# Antibody Fv design against a WXG100 family protein

The target is a WXG100 family type VII secretion target from a Lachnospiraceae bacterium.

Target sequence (residues unprefixed): MATKAGIEFNFRKAMNQADQIDNLANNLSNLSRSRFAGTMQGISASWKGDNASLYLGKGERLQGNMDGSASELHSIASDIRTVARRLYRAEMAALEIAMRREY

Starting Fv (heavy chain H:, light chain L:, each numbered sequentially): VH: QVQLVQSGAEVKKPGASVKVSCKASGYTFTSFKIHWVRQAPGQGLEWMGTINPNDGNTNYAQKFQGRVSMTRDTSTSTVYMELSSLRYEDTAVYYCARPGSGRGDGGTYPSWYSLEYWGQGTLVTVSS VL: QSVLTQPASVSGSPGQSITISCTGTSSDVGFLDFVSWYQQHPGKAPKLMIYEDDERPSGVSSRFSGSKSGNTASLTISGLQAEDEADYYCFSYLRNGQMVFGGGTKLTVL

Here is the predicted structure of the unmutated complex.
Amino acid sequence: MATKAGIEFNFRKAMNQADQIDNLANNLSNLSRSRFAGTMQGISASWKGDNASLYLGKGERLQGNMDGSASELHSIASDIRTVARRLYRAEMAALEIAMRREY
Amino acid sequence: QVQLVQSGAEVKKPGASVKVSCKASGYTFTSFKIHWVRQAPGQGLEWMGTINPNDGNTNYAQKFQGRVSMTRDTSTSTVYMELSSLRYEDTAVYYCARPGSGRGDGGTYPSWYSLEYWGQGTLVTVSS
Amino acid sequence: QSVLTQPASVSGSPGQSITISCTGTSSDVGFLDFVSWYQQHPGKAPKLMIYEDDERPSGVSSRFSGSKSGNTASLTISGLQAEDEADYYCFSYLRNGQMVFGGGTKLTVL
């Protein structure tokens, strides 16, 4: 039988892990949109020619992949929260039933 | 008893910065996030961001990214919100708020994204 | 405009039930999660009425209930009373990592 304190601890832990995943997603998005984009713009301003164009094209694809990964991480964090809430409610409901049987 | 006490009203010029404090008491400061919410006169509520006082991690609303900074001082149980490059439309009442502890049995985080306890609000007026 | 849509106003007579909706309208948000509802009287800080979609804080009348179906959350007030006249806001976590308030609904008790 899970205890109330144990159920609450597990829920808090899952929610904290989801928050950490969201923080990673935000860091990745910030890296993509502020630091990496700034570097690519600086290269575009100073380097010309066919090789520069190929390099910048690869850079743009990498930015897209980074943004996509950030979105996937946010989605994972959201799914963790949904599951954690369902488990919390189910376990608390089961505990309430067990407590009624004991008077 | 949970209390959030904010710093007093501010009048600022456009282009300046404002830093509003929110002192927490009556609970374990590092166990709950603090949210910042503002309300311009006659307007609705607007979420600005959140800070986790345990590690200082922040999540800012996209609208304020680059202009807002949230920090905390665990030794004084105080969070701060600083808004820079102020504009006339930043005139608002600024609130700090803390989540509730859930089903009311003391010490859980199931209401993680609720705003149960509110500071008294801090009016920031941006005027020439 | 908020990505959470609420009606601008609703009204009802004392004793009636009314429902205020809150709907996510952007594909980027996708899902409402951990919805809470706030009542605000003029000049006052907001008061939490519902959290976790359908839970009621201690001290909030059982006349207030929350529900969620699909991408729409609802606040229902039964047995409407004059003091229920206020502004009501929904607040939700979104899948893109943002939290957002709805635009607010003014409830008038006639």

All structures and changes in binding described here come from computation, and none has been measured.

## Step 1: H:W112->Y and L:L32->F

H:W112, in CDR-H3, packs against R12, M15 and N16 and hydrogen-bonds to D19. L:L32, in CDR-L1, has no lasting contact with the target. The pair of substitutions is predicted to improve binding and is kept.

H:Y112 lies against M15, N16 and D19 and hydrogen-bonds to N16, while L:F32 stays unengaged. The Fv shifts: H:P110 leaves F11 and Y88, and H:Y113 loses its bond to D19, but H:K33 and H:N57 gain hydrogen bonds to N23, and H:N57 also reaches N27. The smaller ring may allow this new seating, though neither substitution is tested alone.

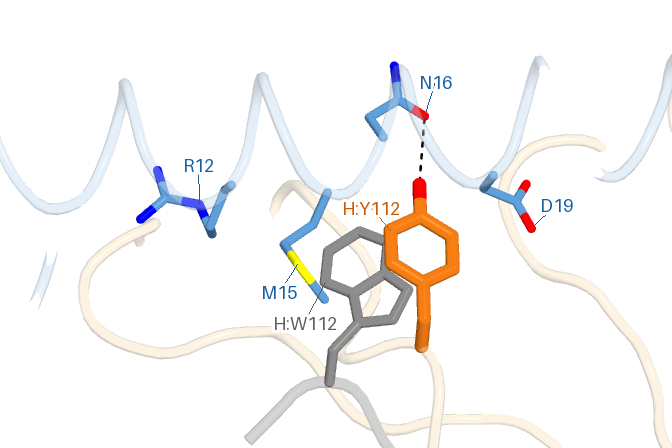
H:W112->Y beside R12, M15, N16 and D19, with the old side chain gray, the new one orange and target residues blue. Dashes in these pictures mark polar contacts in a single prediction; the text follows the consensus of the predictions, so the two can differ.

## Step 2: H:Y112->F

This substitution removes only the hydroxyl of H:Y112, which contacts M15, N16 and D19. The variant ranks far worse.

The model finds no reliable placement for the Fv. Tryptophan and tyrosine can both donate a hydrogen bond and phenylalanine cannot, so a ring beside N16 and D19 probably needs a polar group.

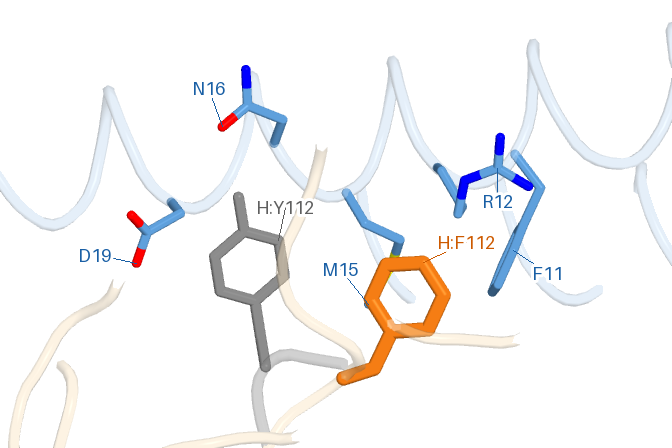
H:Y112->F overlaid on the earlier pose, with F11, R12, M15, N16 and D19.

## Step 3: H:N57->T

H:N57, in CDR-H2, rests on N23 and hydrogen-bonds to its backbone and to N26 and N27. Threonine is predicted to impair binding severely.

The complex becomes too uncertain to read contacts from. An asparagine amide both donates and accepts hydrogen bonds, and the shorter, branched threonine probably cannot span the same partners.

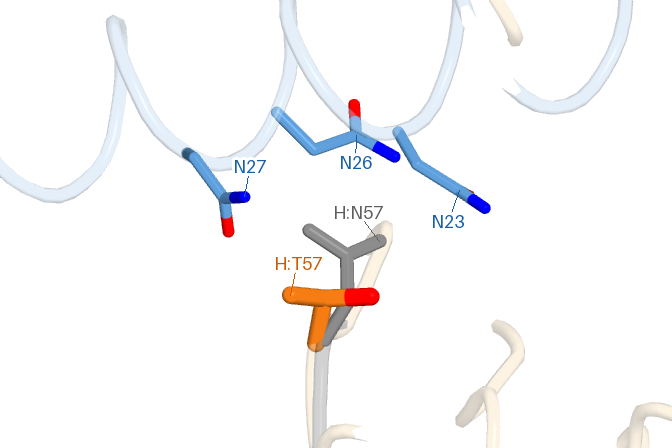
H:N57->T overlaid on the earlier pose, with N23, N26 and N27.

## Step 4: L:F34->Q and L:G97->H

L:F34, in CDR-L1, packs against F11, M15, R81 and R85, while L:G97, in CDR-L3, only grazes H74. Together the substitutions rank far below the best design so far.

No dependable pose emerges. Glutamine gives up a flat face suited to methionine and the long arginine side chains, and histidine may crowd CDR-L3. Either could be responsible.

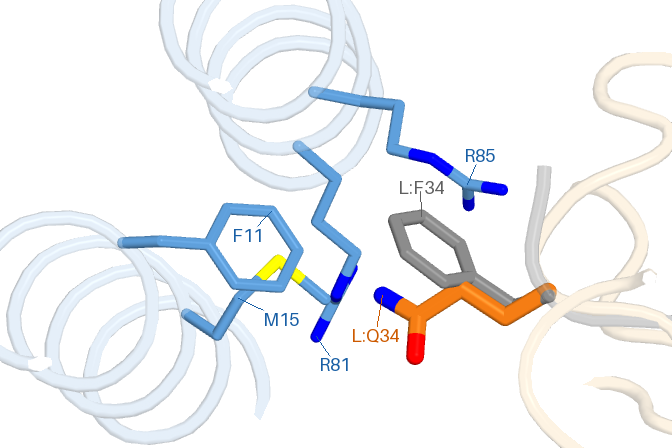
L:F34->Q overlaid on the earlier pose, with F11, M15, R81 and R85.

## Step 5: L:Y93->R

L:Y93, in CDR-L3, hydrogen-bonds to D22 and leans on R81. With arginine the design ranks better and becomes the best design so far.

L:R93 forms a salt bridge with D22, packs on H74 and hydrogen-bonds to its side chain and backbone. These gains apparently outweigh the like charge of nearby R81. The pose moves again, bringing H:Y109 onto M15 and L:F32 and L:D33 to S78, while H:N57 leaves N23 and H:Y112 leaves M15.

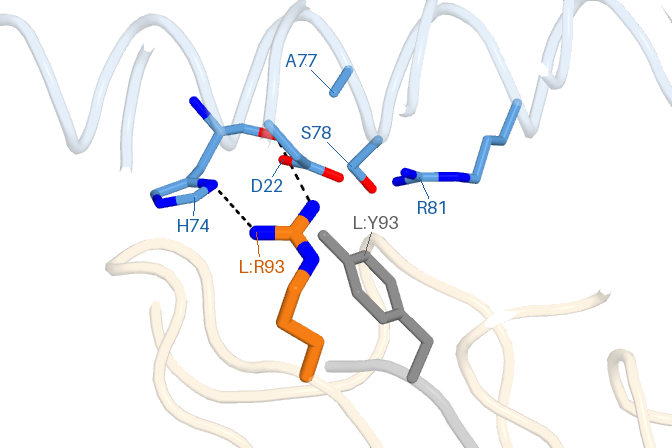
L:Y93->R with D22, H74, A77, S78 and R81.

## Step 6: L:F34->R and L:R95->N

L:F34 now sits against M15, R81 and R85, and L:R95, in CDR-L3, hydrogen-bonds to S75. Changing both is predicted to impair binding greatly.

The Fv has no trustworthy position on the target. Arginine at L:34 would put positive charge beside R81 and R85, and the shorter asparagine may miss S75. As in step 4, loss of the ring is a plausible cause but is not isolated.

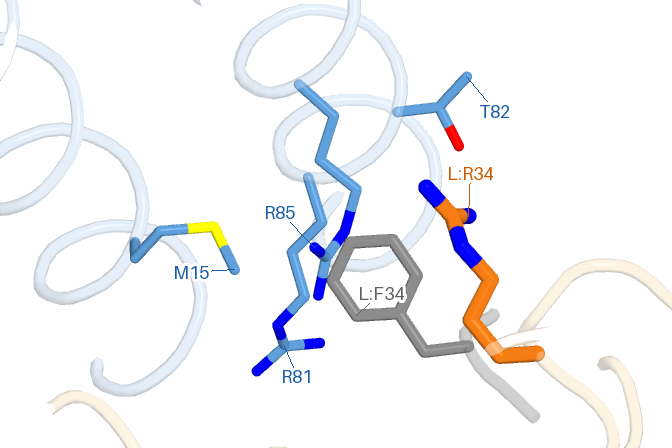
L:F34->R with M15, R81, T82 and R85.

## Step 7: H:Y109->I and L:G97->S

H:Y109, in CDR-H3, covers F11, R12 and M15, and L:G97 brushes H74. This variant ranks much worse.

Its placement is unresolved. Isoleucine may cover the patch less well than a broad ring. However, both variants that replace L:G97 fare badly, so the loop may instead depend on glycine's small size or flexibility.

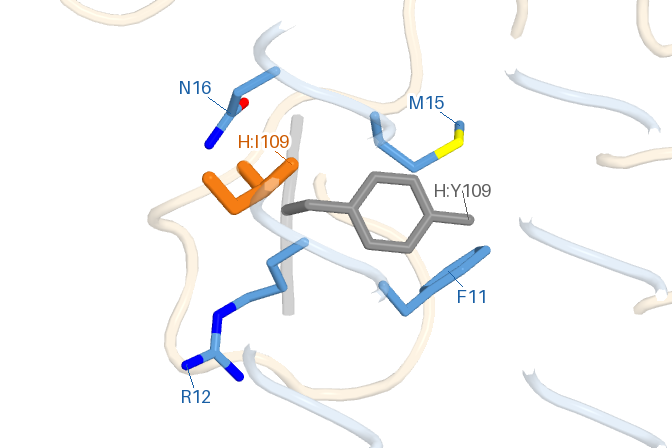
H:Y109->I overlaid on the earlier pose, with F11, R12, M15 and N16.

## Step 8: H:G102->Y

H:G102, in CDR-H3, makes no consistent contact. Tyrosine leaves the ranking essentially unchanged and is not carried into the next step.

The new ring packs on F11. H:Y112 regains M15, and hydrogen bonds form from H:N57 to N26 and from L:D33 to S78, but H:Y109 loses M15 and L:R93 stops packing on H74. The gains and losses seem to cancel.

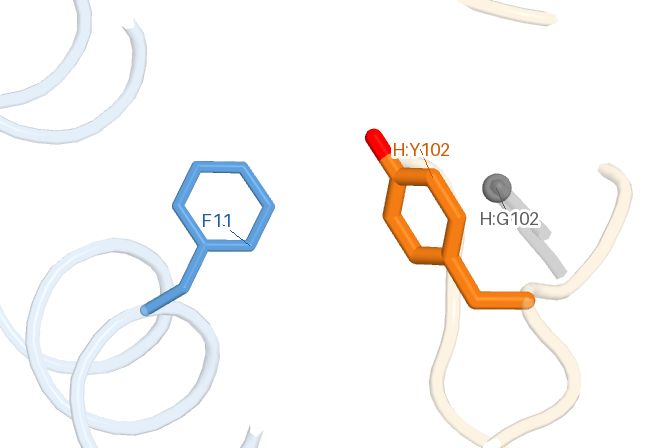
H:G102->Y with F11.

## Step 9: H:D105->R and L:R93->H

H:D105, in CDR-H3, makes only glancing contact with E8, while L:R93 engages D22 and H74. The two substitutions are predicted to impair binding sharply.

H:R105 finds no stable partner despite the negative charge of E8. L:H93 hydrogen-bonds to R81 but gives up D22 and H74, and H:Y109 slips off M15. Given step 5, the lost salt bridge is a likely contributor, though the charge reversal at H:105 may also cost something.

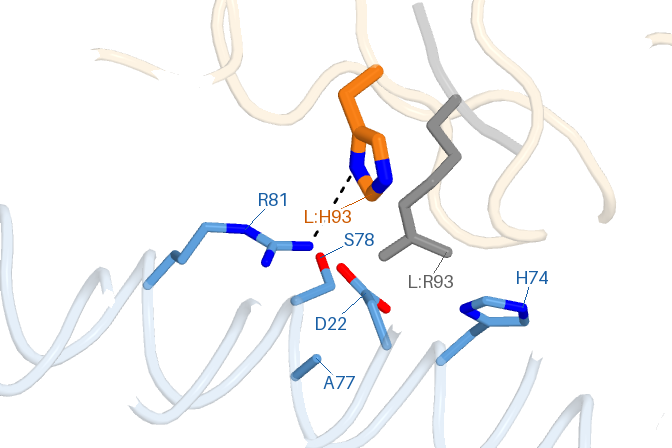
L:R93->H with D22, H74, A77, S78 and R81.

## Step 10: L:D33->L

L:D33, in CDR-L1, packs against S78 and R81 and forms a salt bridge with R81, although it also lies near the like charge of D22. With leucine the design ranks far worse.

The model cannot settle on a pose. Leucine is similar in size but offers neither charge nor side-chain hydrogen bonds, which this polar site appears to favor.

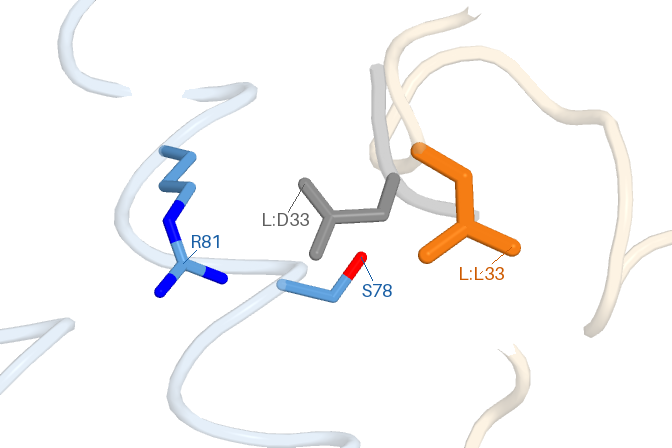
L:D33->L overlaid on the earlier pose, with S78 and R81.

## Step 11: H:N57->T and H:P110->Y

In the best design so far, H:N57 hydrogen-bonds to N27, and H:P110, in CDR-H3, just reaches N16. The combination is predicted to impair binding.

H:T57 only skims N27, and H:Y110 adds no more than a light touch on D19. The lost hydrogen bond agrees with step 3, but the effect of replacing the proline cannot be separated from it.

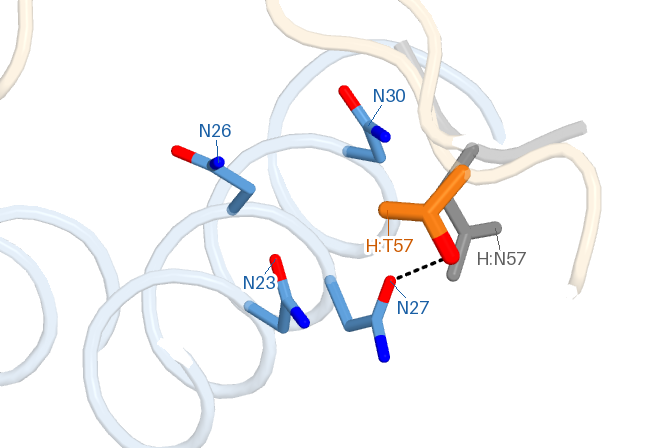
H:N57->T with N23, N26, N27 and N30.

## Step 12: H:G104->F and H:T108->Y

Both positions are in CDR-H3, where H:G104 has no persistent contact and H:T108 grazes R12. The pair ranks better and is carried forward.

H:F104 packs against E8, F11, R12 and Y88, whereas H:Y108 remains marginal at R12. The backbone of L:F32 loses its hydrogen bond to S78. Covering the aromatic patch at F11 and Y88 is the likeliest source of the gain, although neither substitution is tried separately.

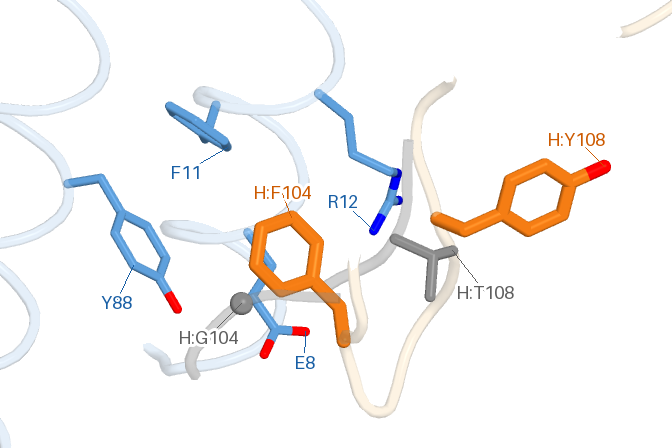
H:G104->F and H:T108->Y with E8, F11, R12 and Y88, the old binder overlaid on the new pose.

## Step 13: H:G102->Y and L:F34->W

H:G102 still has no regular partner, and L:F34 lies against M15, R81 and R85. These substitutions are predicted to improve binding, and both are retained.

H:Y102 packs on F11, and L:W34 keeps the same partners with a larger ring. H:Y109 moves from F11 to pack on and hydrogen-bond to N16. L:R95 gains a backbone hydrogen bond with S75, while L:D33 loses its salt bridge to R81. The neutral result of step 8 points toward the tryptophan, but CDR-H3 has changed since then, so the tyrosine may now contribute too.

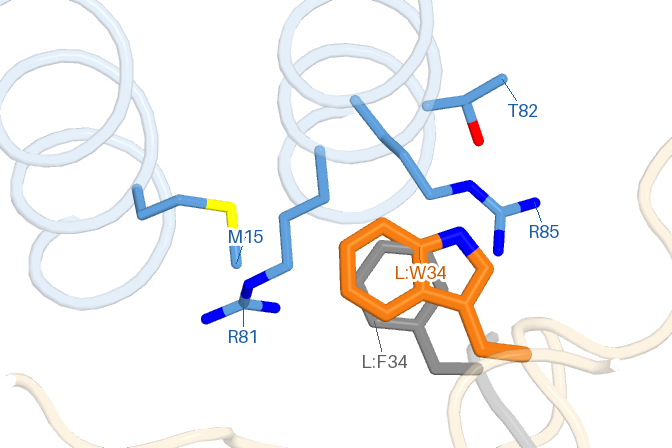
L:F34->W with M15, R81, T82 and R85.

## Step 14: H:N57->H

H:N57 again rests on N23 and hydrogen-bonds to its backbone, N26 and N27. Histidine ranks worse and is dropped.

H:H57 keeps the packing on N23 and the bond to N27 but loses the others. H:T58 also loses its hydrogen bonds to N30, and framework residue H:Q65 leaves R33. The bulkier ring probably disturbs the fit along this stretch of helix.

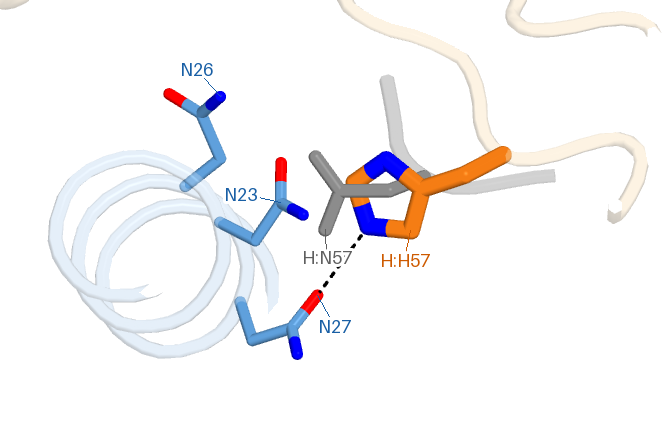
H:N57->H with N23, N26 and N27.

## The resulting design

The design from step 13 is the best overall and ranks far better than the start, with a confidently predicted interface. It carries H:G102->Y, H:G104->F, H:T108->Y, H:W112->Y, L:L32->F, L:F34->W and L:Y93->R.

Final sequence: VH: QVQLVQSGAEVKKPGASVKVSCKASGYTFTSFKIHWVRQAPGQGLEWMGTINPNDGNTNYAQKFQGRVSMTRDTSTSTVYMELSSLRYEDTAVYYCARPGSYRFDGGYYPSYYSLEYWGQGTLVTVSS VL: QSVLTQPASVSGSPGQSITISCTGTSSDVGFFDWVSWYQQHPGKAPKLMIYEDDERPSGVSSRFSGSKSGNTASLTISGLQAEDEADYYCFSRLRNGQMVFGGGTKLTVL

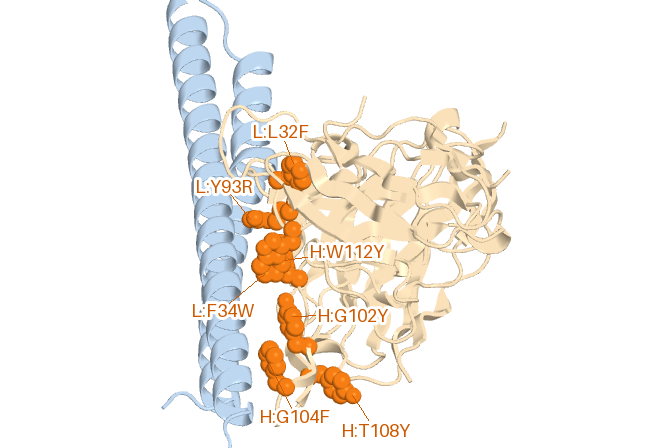
The final complex, with the target pale blue, the binder pale orange and side chains that differ from the start as orange spheres.

## What this target wants from a binder

The predictions favor aromatic rings over the helical surface formed by F11, R12, M15, Y88, R81 and R85. H:Y102, H:F104, H:Y109, H:Y113 and L:W34 provide them, though most are supported only by their contacts or by paired substitutions.

Around that surface they favor matched charges: L:R93 with D22, H:K33 with D19, H:D105 with K4, L:D53 with R85, and L:D54 and L:E55 with R89. Of these, only L:R93 is tested alone. Polar sites suit hydrogen-bonding side chains, with H:N57 and H:T58 along N23, N26, N27 and N30, L:D33 at S78 and L:R95 at S75.

The predictions argue against phenylalanine at H:112, even though the tyrosine there is not among the final design's main contacts, and against leucine at L:33 and threonine or histidine at H:57. Less certainly, they discourage removing the rings at L:34 and H:109 or replacing L:G97. A new contact alone does not ensure a better ranking, since contacts elsewhere can be lost in exchange.